The target was a PqqD family protein from Sphingomonadales: MTGILNKCPDRFVETEIDDEIVVMDLESGNFFSLKDTALDIWRLVDGTRSPADIAAELANDYDVAESELADDVAAFLDEALTAGLLEAR

The starting antibody Fv, numbered sequentially along each chain, was: VH: EVQLVQSGAEVKKPGSSVKVSCKASGGTHIIYQDSWVRQAPGQGLEWMGVIPNISGYTNYAQKFQGRVTITADESTSTAYMELSSLRSEDTAVYYCARLVRDPDNKLIIYWGQGTLVTVSS VL: NFMLTQPHSVSESPGKTVTISCTRSSGSYLLHLVQWYQQRPGSAPTTVIYEDSKRASGVPDRFSGSIDSSSNSASLTISGLKTEDEADYYCQSGDVLQLISVFGGGTKLTVL

This is the structural model for those sequences.
Amino acid sequence: MTGILNKCPDRFVETEIDDEIVVMDLESGNFFSLKDTALDIWRLVDGTRSPADIAAELANDYDVAESELADDVAAFLDEALTAGLLEAR
Amino acid sequence: EVQLVQSGAEVKKPGSSVKVSCKASGGTHIIYQDSWVRQAPGQGLEWMGVIPNISGYTNYAQKFQGRVTITADESTSTAYMELSSLRSEDTAVYYCARLVRDPDNKLIIYWGQGTLVTVSS
Amino acid sequence: NFMLTQPHSVSESPGKTVTISCTRSSGSYLLHLVQWYQQRPGSAPTTVIYEDSKRASGVPDRFSGSIDSSSNSASLTISGLKTEDEADYYCQSGDVLQLISVFGGGTKLTVL
């Protein structure tokens, strides 16, 4: 929840097409497309950021209040953590 | 192109169960998800649940939790939806739908033809 | 849990343009994708738009999809209306990982 987030690359395959990333979860069989805000969140998970760091950076990049993004960012990261695509350290 | 062919219409009594099949043919997909959607007469589409082929871990709409079971047999390329403790309000057309990404990363949704299940005494 | 709200019906004349809205009650369309389906009486649904704005194979370019993030609403726009466009239209969306799915209530399009 508050730890630094890393991707778990053994759990998925990703392919960048145009301005989106398609992710295939190798354990669940789920697949989904990441574009716009979801893509920006995913790209910020690089082993240096907590969920709060991600929300703050996006709020700055979008020039909006962090409170406008925080719930959406947390919901996405919780989904990815629960699915095992991310881990907290 | 994948075709989804469902089993034929059924007439059931209240309290019984129904199992609808959905056979995929005409293509080979490695990773996909099979969903079940129903439509009561004159009503809209209602999502029931999904089974991803790799994990087999189902997710069901809360309304159907405890009454619905979605399974798959990969050897026959067939998905199944079983609904138990049938009531008259379960009278509906039941659709299977398959979500796939093709090699060009297009999300493709294939629909079965629908299976009418009538629940009457 | 969230809901998708569509108008019950819309109507417009041949050759004109109609827009069908789909408003999401919680969770932003900035994160969540929307699909649009067409259903004629007695038939299975068919996909018109997937992933907000992408047309399914064989769908004419007079069909388009869009998102208005300020109102948290998706729209299906049909220009150059033809009588064959008369059908029920459903939006559908879910969580980002597509584990849970919800349909809108559907919109009956009448072409007068």

Nothing here was measured; both the structures and the effects on binding are computed predictions.

The first mutant carried heavy P52E, replacing a CDR-H2 proline that lay lightly against the target's Ser28, Gly29 and Asn30. Due to P52E, the predicted interaction was severely undermined. No reliable bound arrangement emerged, though a longer, charged side chain may simply have fitted poorly beside this turn. Proline stayed.

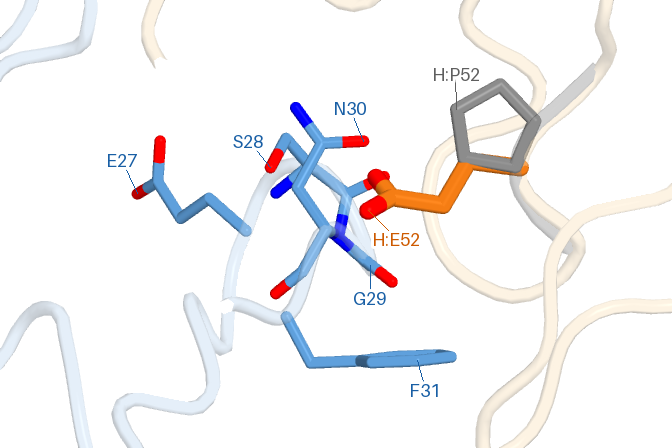
Heavy P52E is overlaid on the earlier pose near target Ser28, Gly29 and Asn30, with the old side chain gray, the new one orange and target residues blue. Dashes in these pictures mark polar contacts in a single prediction; the discussion ignores those that don't recur across predictions.

Light Q98S shortened a CDR-L3 glutamine that rested on target Phe32. I'd call it neutral for predicted binding, and it was not kept. The serine only grazed target Glu79. Light Leu97 gained packing against target Phe76 and Ala80, perhaps offsetting hydrogen bonds lost elsewhere to target Ser33 and Glu79.

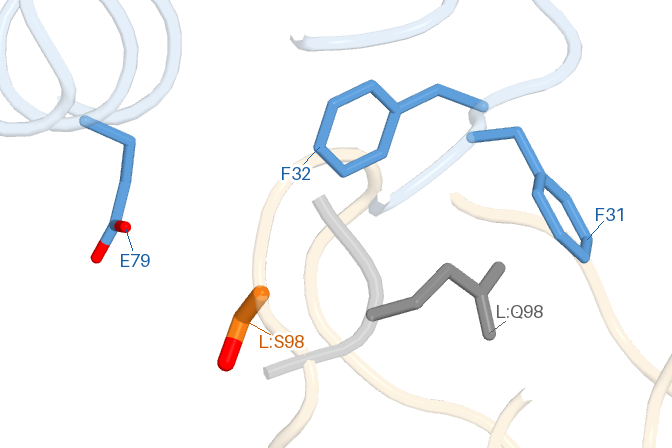
Light Q98S is shown with target Phe31, Phe32 and Glu79.

The next mutant paired heavy Y32F with light L97D. The tyrosine had brushed target Phe31, while the leucine lay against target Phe32 and Glu79 and made a backbone hydrogen bond to the latter. Predicted affinity was far lower than for the working design, and the pair was dropped. The complex could not be modelled with confidence. Placing a carboxylate beside target Glu79 was a plausible cause, but neither substitution was tested alone.

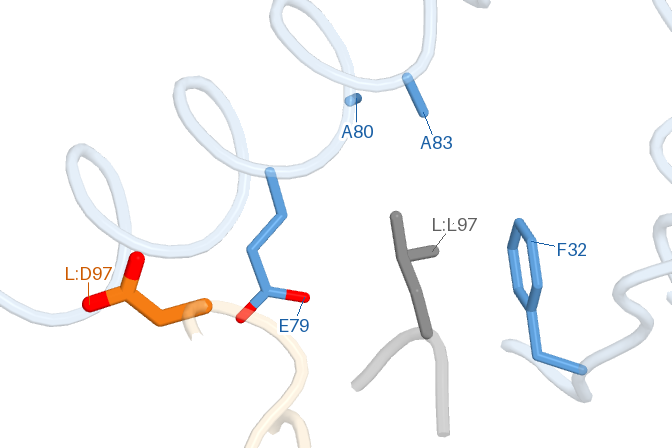
Light L97D is overlaid on the earlier pose beside target Phe32, Glu79, Ala80 and Ala83.

Light L97F put an aromatic ring in place of that same CDR-L3 leucine, by target Phe32 and Glu79. With L97F, computed binding came out stronger, and this mutant became the working design. The phenylalanine kept both neighbours, reached target Phe76, Ala80 and Leu85, and made a backbone hydrogen bond to target Asn30. The larger ring probably filled more of the hydrophobic patch between the target's strand and helix.

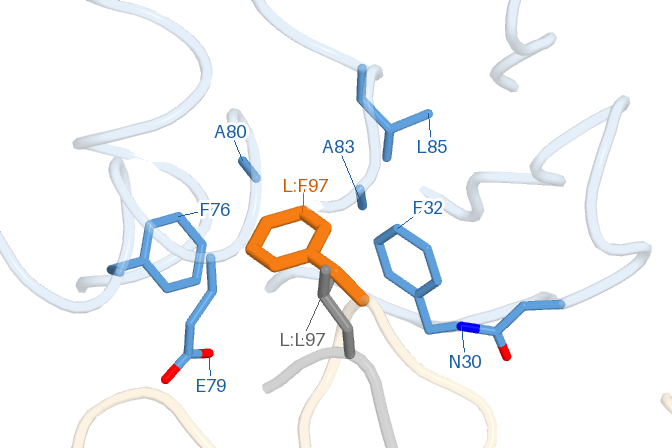
Light L97F is shown among target Asn30, Phe32, Phe76, Glu79, Ala80 and Leu85.

Heavy S55H and light H32D came together. The serine had sat against target Ser28, hydrogen bonding to its backbone, and the histidine had hydrogen bonded to target Glu79. The binder bearing both was predicted to underperform the working design badly and was discarded. It had no dependable pose. Repulsion between light Asp32 and target Glu79 may have contributed, although the heavy substitution could not be cleared.

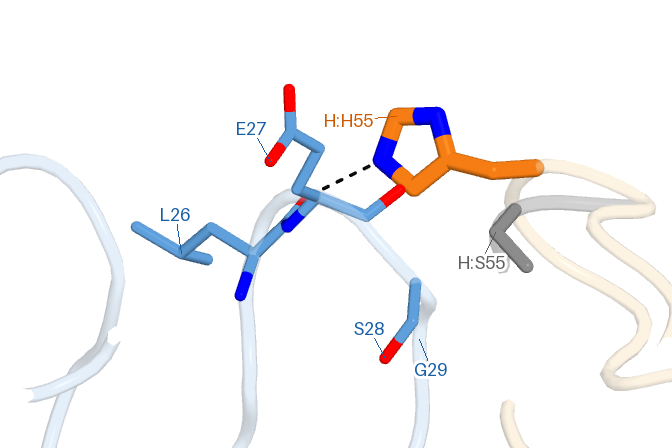
Heavy S55H is shown beside target Leu26 through Gly29.

Light F97R replaced the ring nestled among target Phe32, Phe76, Glu79, Ala80 and Leu85. In the prediction, it rendered the binder far less potent at binding, so phenylalanine stayed. No trustworthy complex resulted. Even with target Glu79 nearby as a possible partner, this largely nonpolar site seemed ill suited to a charge.

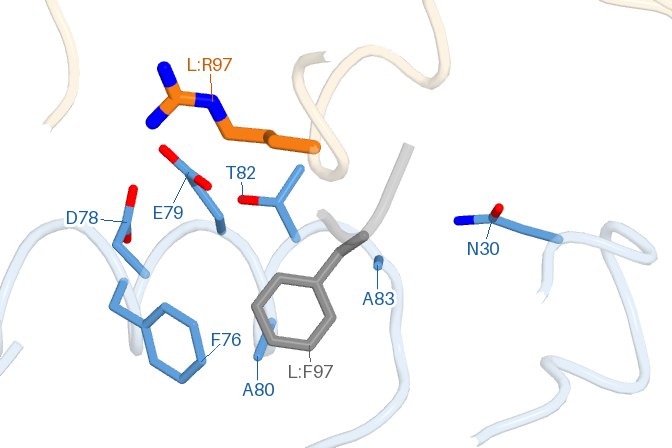
Light F97R is overlaid on the earlier pose near target Phe76, Glu79, Ala80 and Ala83.

Light D52E lengthened a CDR-L2 aspartate that lay against target Lys35 and formed a salt bridge with it. Due to this extra methylene, the modelled interaction was greatly weakened, and aspartate was retained. The mutant could not be placed reliably. Since the charge was unchanged, the salt bridge may have depended on the shorter reach.

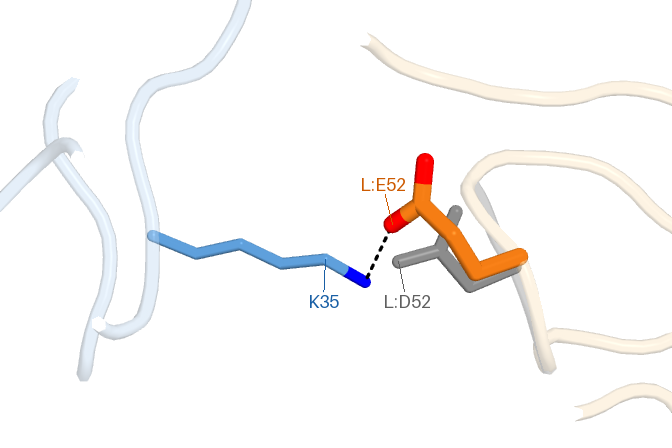
Light D52E is shown with target Lys35.

Heavy R101L was combined with light L99Q. The CDR-H3 arginine had contacted target Val22 and Phe31 and hydrogen bonded to target Ser33; the CDR-L3 leucine had rested on target Ser28 and Asn30. I'd call the pair a winner for predicted binding, and both entered the working design. The new residues made only glancing contact, heavy Leu101 with target Phe31 and light Gln99 with target Asn30 and Ala83. However, heavy Gln33 gained a hydrogen bond to the backbone of target Phe31, heavy Leu107 settled against that residue, and light Phe97 reached target Ala83. The benefit may have come from these neighbours seating better, and could not be assigned to either substitution.

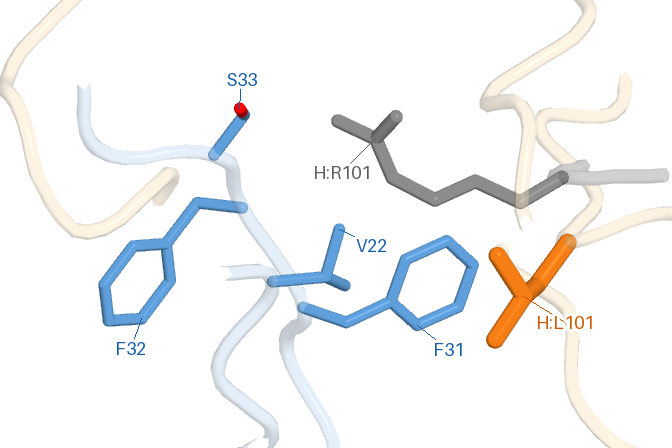
Heavy R101L is shown with target Val22, Phe31, Phe32 and Ser33.

Heavy S55L removed the hydroxyl that bonded to the backbone of target Ser28. Predicted affinity was similar to that of the working design, which kept its serine. The leucine spread over target Leu26, Glu27 and Ser28, while contacts elsewhere were both gained and lost. Added packing apparently made up for the missing hydrogen bond.

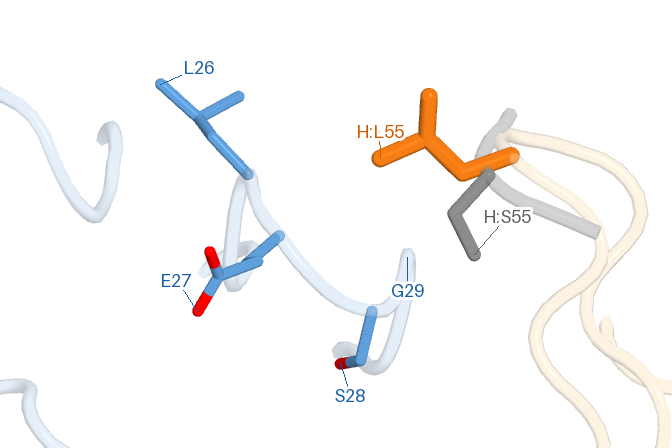
Heavy S55L is shown beside target Leu26, Glu27 and Ser28.

Light E51Q neutralised a CDR-L2 glutamate that sat near the like charge of target Glu20 and made a backbone hydrogen bond to target Lys35. With E51Q, computed binding came out weaker, and glutamate remained. The glutamine bonded to target Ser33, but hydrogen bonds from heavy Gln33 to target Phe31 and from light Gln98 to target Asn30 disappeared. Those losses may have outweighed any relief of repulsion.

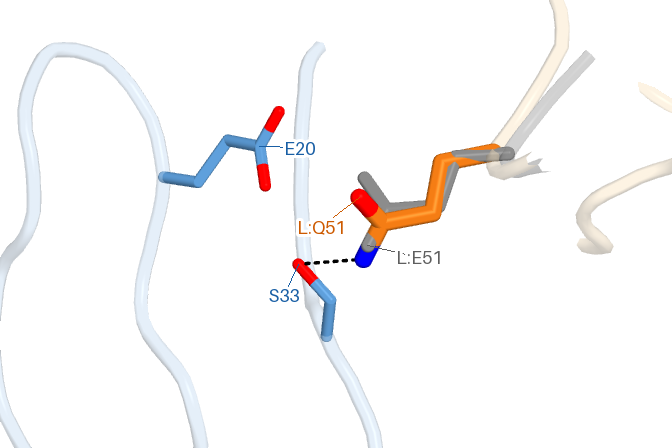
Light E51Q is shown with target Glu20 and Ser33.

Light L31G removed a CDR-L1 side chain that lay on the target's helices at Thr37, Ala38, Asp72 and Phe76. The binder bearing L31G was predicted to outperform the working design and took its place. Glycine made little contact, and some light-chain contacts with target Lys35 and Phe76 were lost, but neighbouring light Leu30 gained packing on target Ala38 and Asp72. Heavy Gln33 also bonded to target Asn30. Glycine probably gave the loop the room or flexibility to seat Leu30 on the helices.

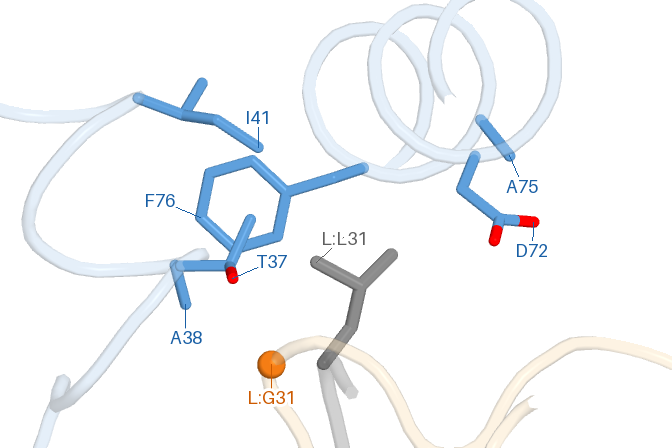
Light L31G is shown with target Thr37, Ala38, Asp72 and Phe76.

Light G31K put a long, charged side chain where glycine had skimmed target Leu34, Ala38 and Phe76. It rendered the binder much less potent in predicted binding, so glycine stayed. The lysine merely brushed target Ala38, and light Val96 lost its backbone hydrogen bond to target Asn30. Lysine may have taken away the loop's freedom without supplying the packing that leucine once had.

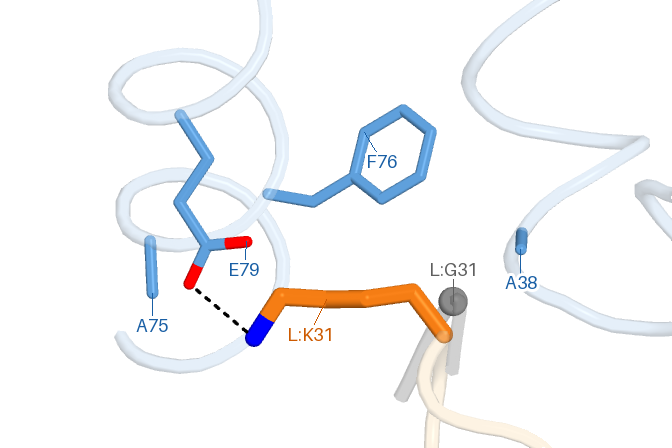
Light G31K is shown with target Ala38, Ala75, Phe76 and Glu79.

Light L30G and L33H changed that loop together. Leu30 by then covered target Thr37, Ala38, Ile41, Asp72 and Phe76, whereas Leu33 only just reached target Ser33 and Lys35. Due to the pair, the predicted interaction was sharply undermined, and neither was kept. No convincing pose was found. Losing the broad hydrophobic contact of Leu30 was the likelier cause, though it was not isolated.

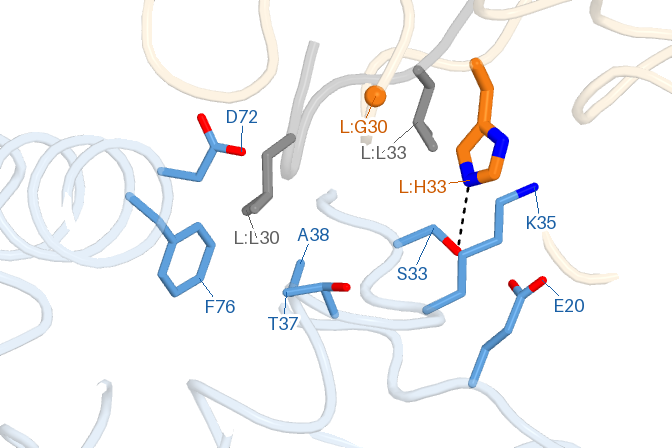
Light L30G and L33H are shown with target Ser33, Lys35, Thr37, Ala38, Asp72 and Phe76.

Heavy P52A and L107I altered a proline resting on target Gly29 and a CDR-H3 leucine lying along target Phe31, Phe32 and Ser33. I'd call this mutant neutral for predicted binding, and the working design stood. Alanine made only faint contact, while isoleucine held both phenylalanines. Heavy Gln33 lost its bond to target Phe31, but gains elsewhere, including heavy Tyr57 against target Ser28, may have compensated.

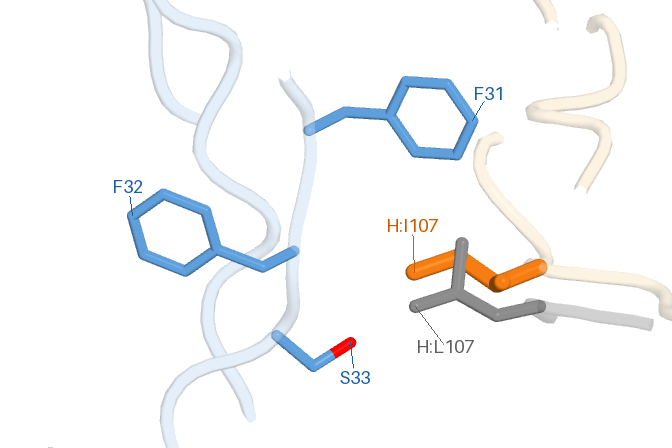
Heavy L107I is shown with target Phe31, Phe32 and Ser33.

Heavy S55K and light H32F replaced the hydrogen-bonding partners of target Ser28 and Glu79, respectively. Expected affinity was far lower than for the working design, and the pair was set aside. The lysine still lay against Ser28 but made no hydrogen bond, the phenylalanine found no lasting contact, and heavy Gln33 lost its bond to target Phe31. Because heavy position 55 had tolerated leucine, suspicion fell on the loss of light His32, although lysine may have carried its own cost.

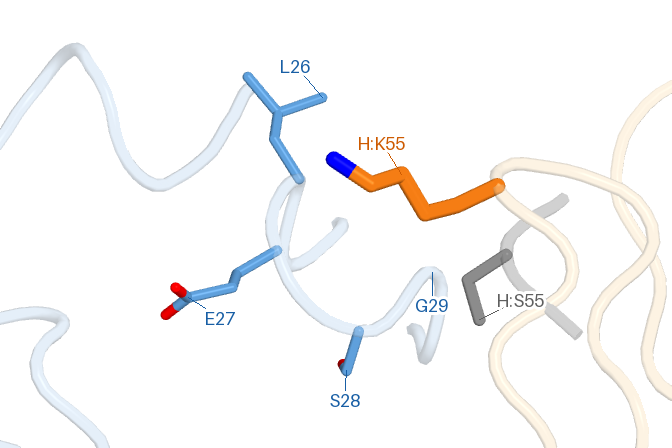
Heavy S55K is shown beside target Leu26 through Gly29.

The best design overall carried heavy R101L with light L31G, L97F and L99Q. It was predicted to bind far better than the start, with a confidently modelled interface: VH: EVQLVQSGAEVKKPGSSVKVSCKASGGTHIIYQDSWVRQAPGQGLEWMGVIPNISGYTNYAQKFQGRVTITADESTSTAYMELSSLRSEDTAVYYCARLVLDPDNKLIIYWGQGTLVTVSS VL: NFMLTQPHSVSESPGKTVTISCTRSSGSYLGHLVQWYQQRPGSAPTTVIYEDSKRASGVPDRFSGSIDSSSNSASLTISGLKTEDEADYYCQSGDVFQQISVFGGGTKLTVL

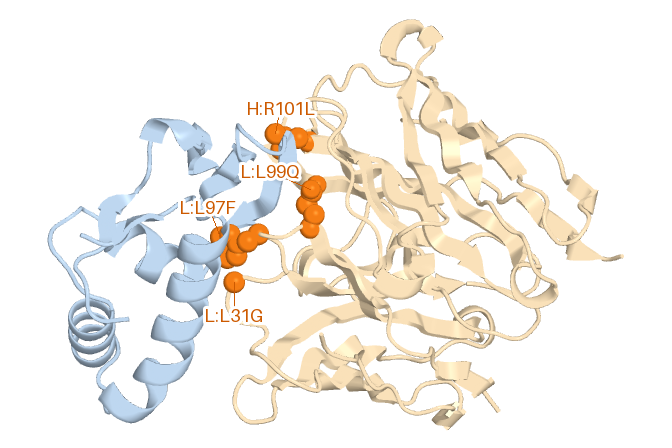
The final complex shows the target in pale blue and the binder in pale orange, with side chains that differ from the start as orange spheres.

The predictions favored hydrophobic cover across the target's strand and helices. That meant phenylalanine at light 97 among target Phe32, Phe76, Ala80 and Leu85, and leucine at light 30 on the helices, with glycine beside it at light 31. Along target Phe31 and Phe32 it meant an aliphatic residue at heavy 107. Heavy Leu101 and light Gln99 were favored as a pair.

Around this core, the preferred designs kept light Asp52 on target Lys35, light His32 on target Glu79, and heavy Gln33 on target Asn30 and the Phe31 backbone. Light Glu51 fared better than glutamine despite its acidic neighbour, and heavy 55 accepted serine or leucine. The predictions argued against arginine at light 97, lysine at light 31, and glutamate at position 52 of either chain. On the weaker evidence of paired substitutions, they also discouraged aspartate at light 97 and the removal of light Leu30 or His32.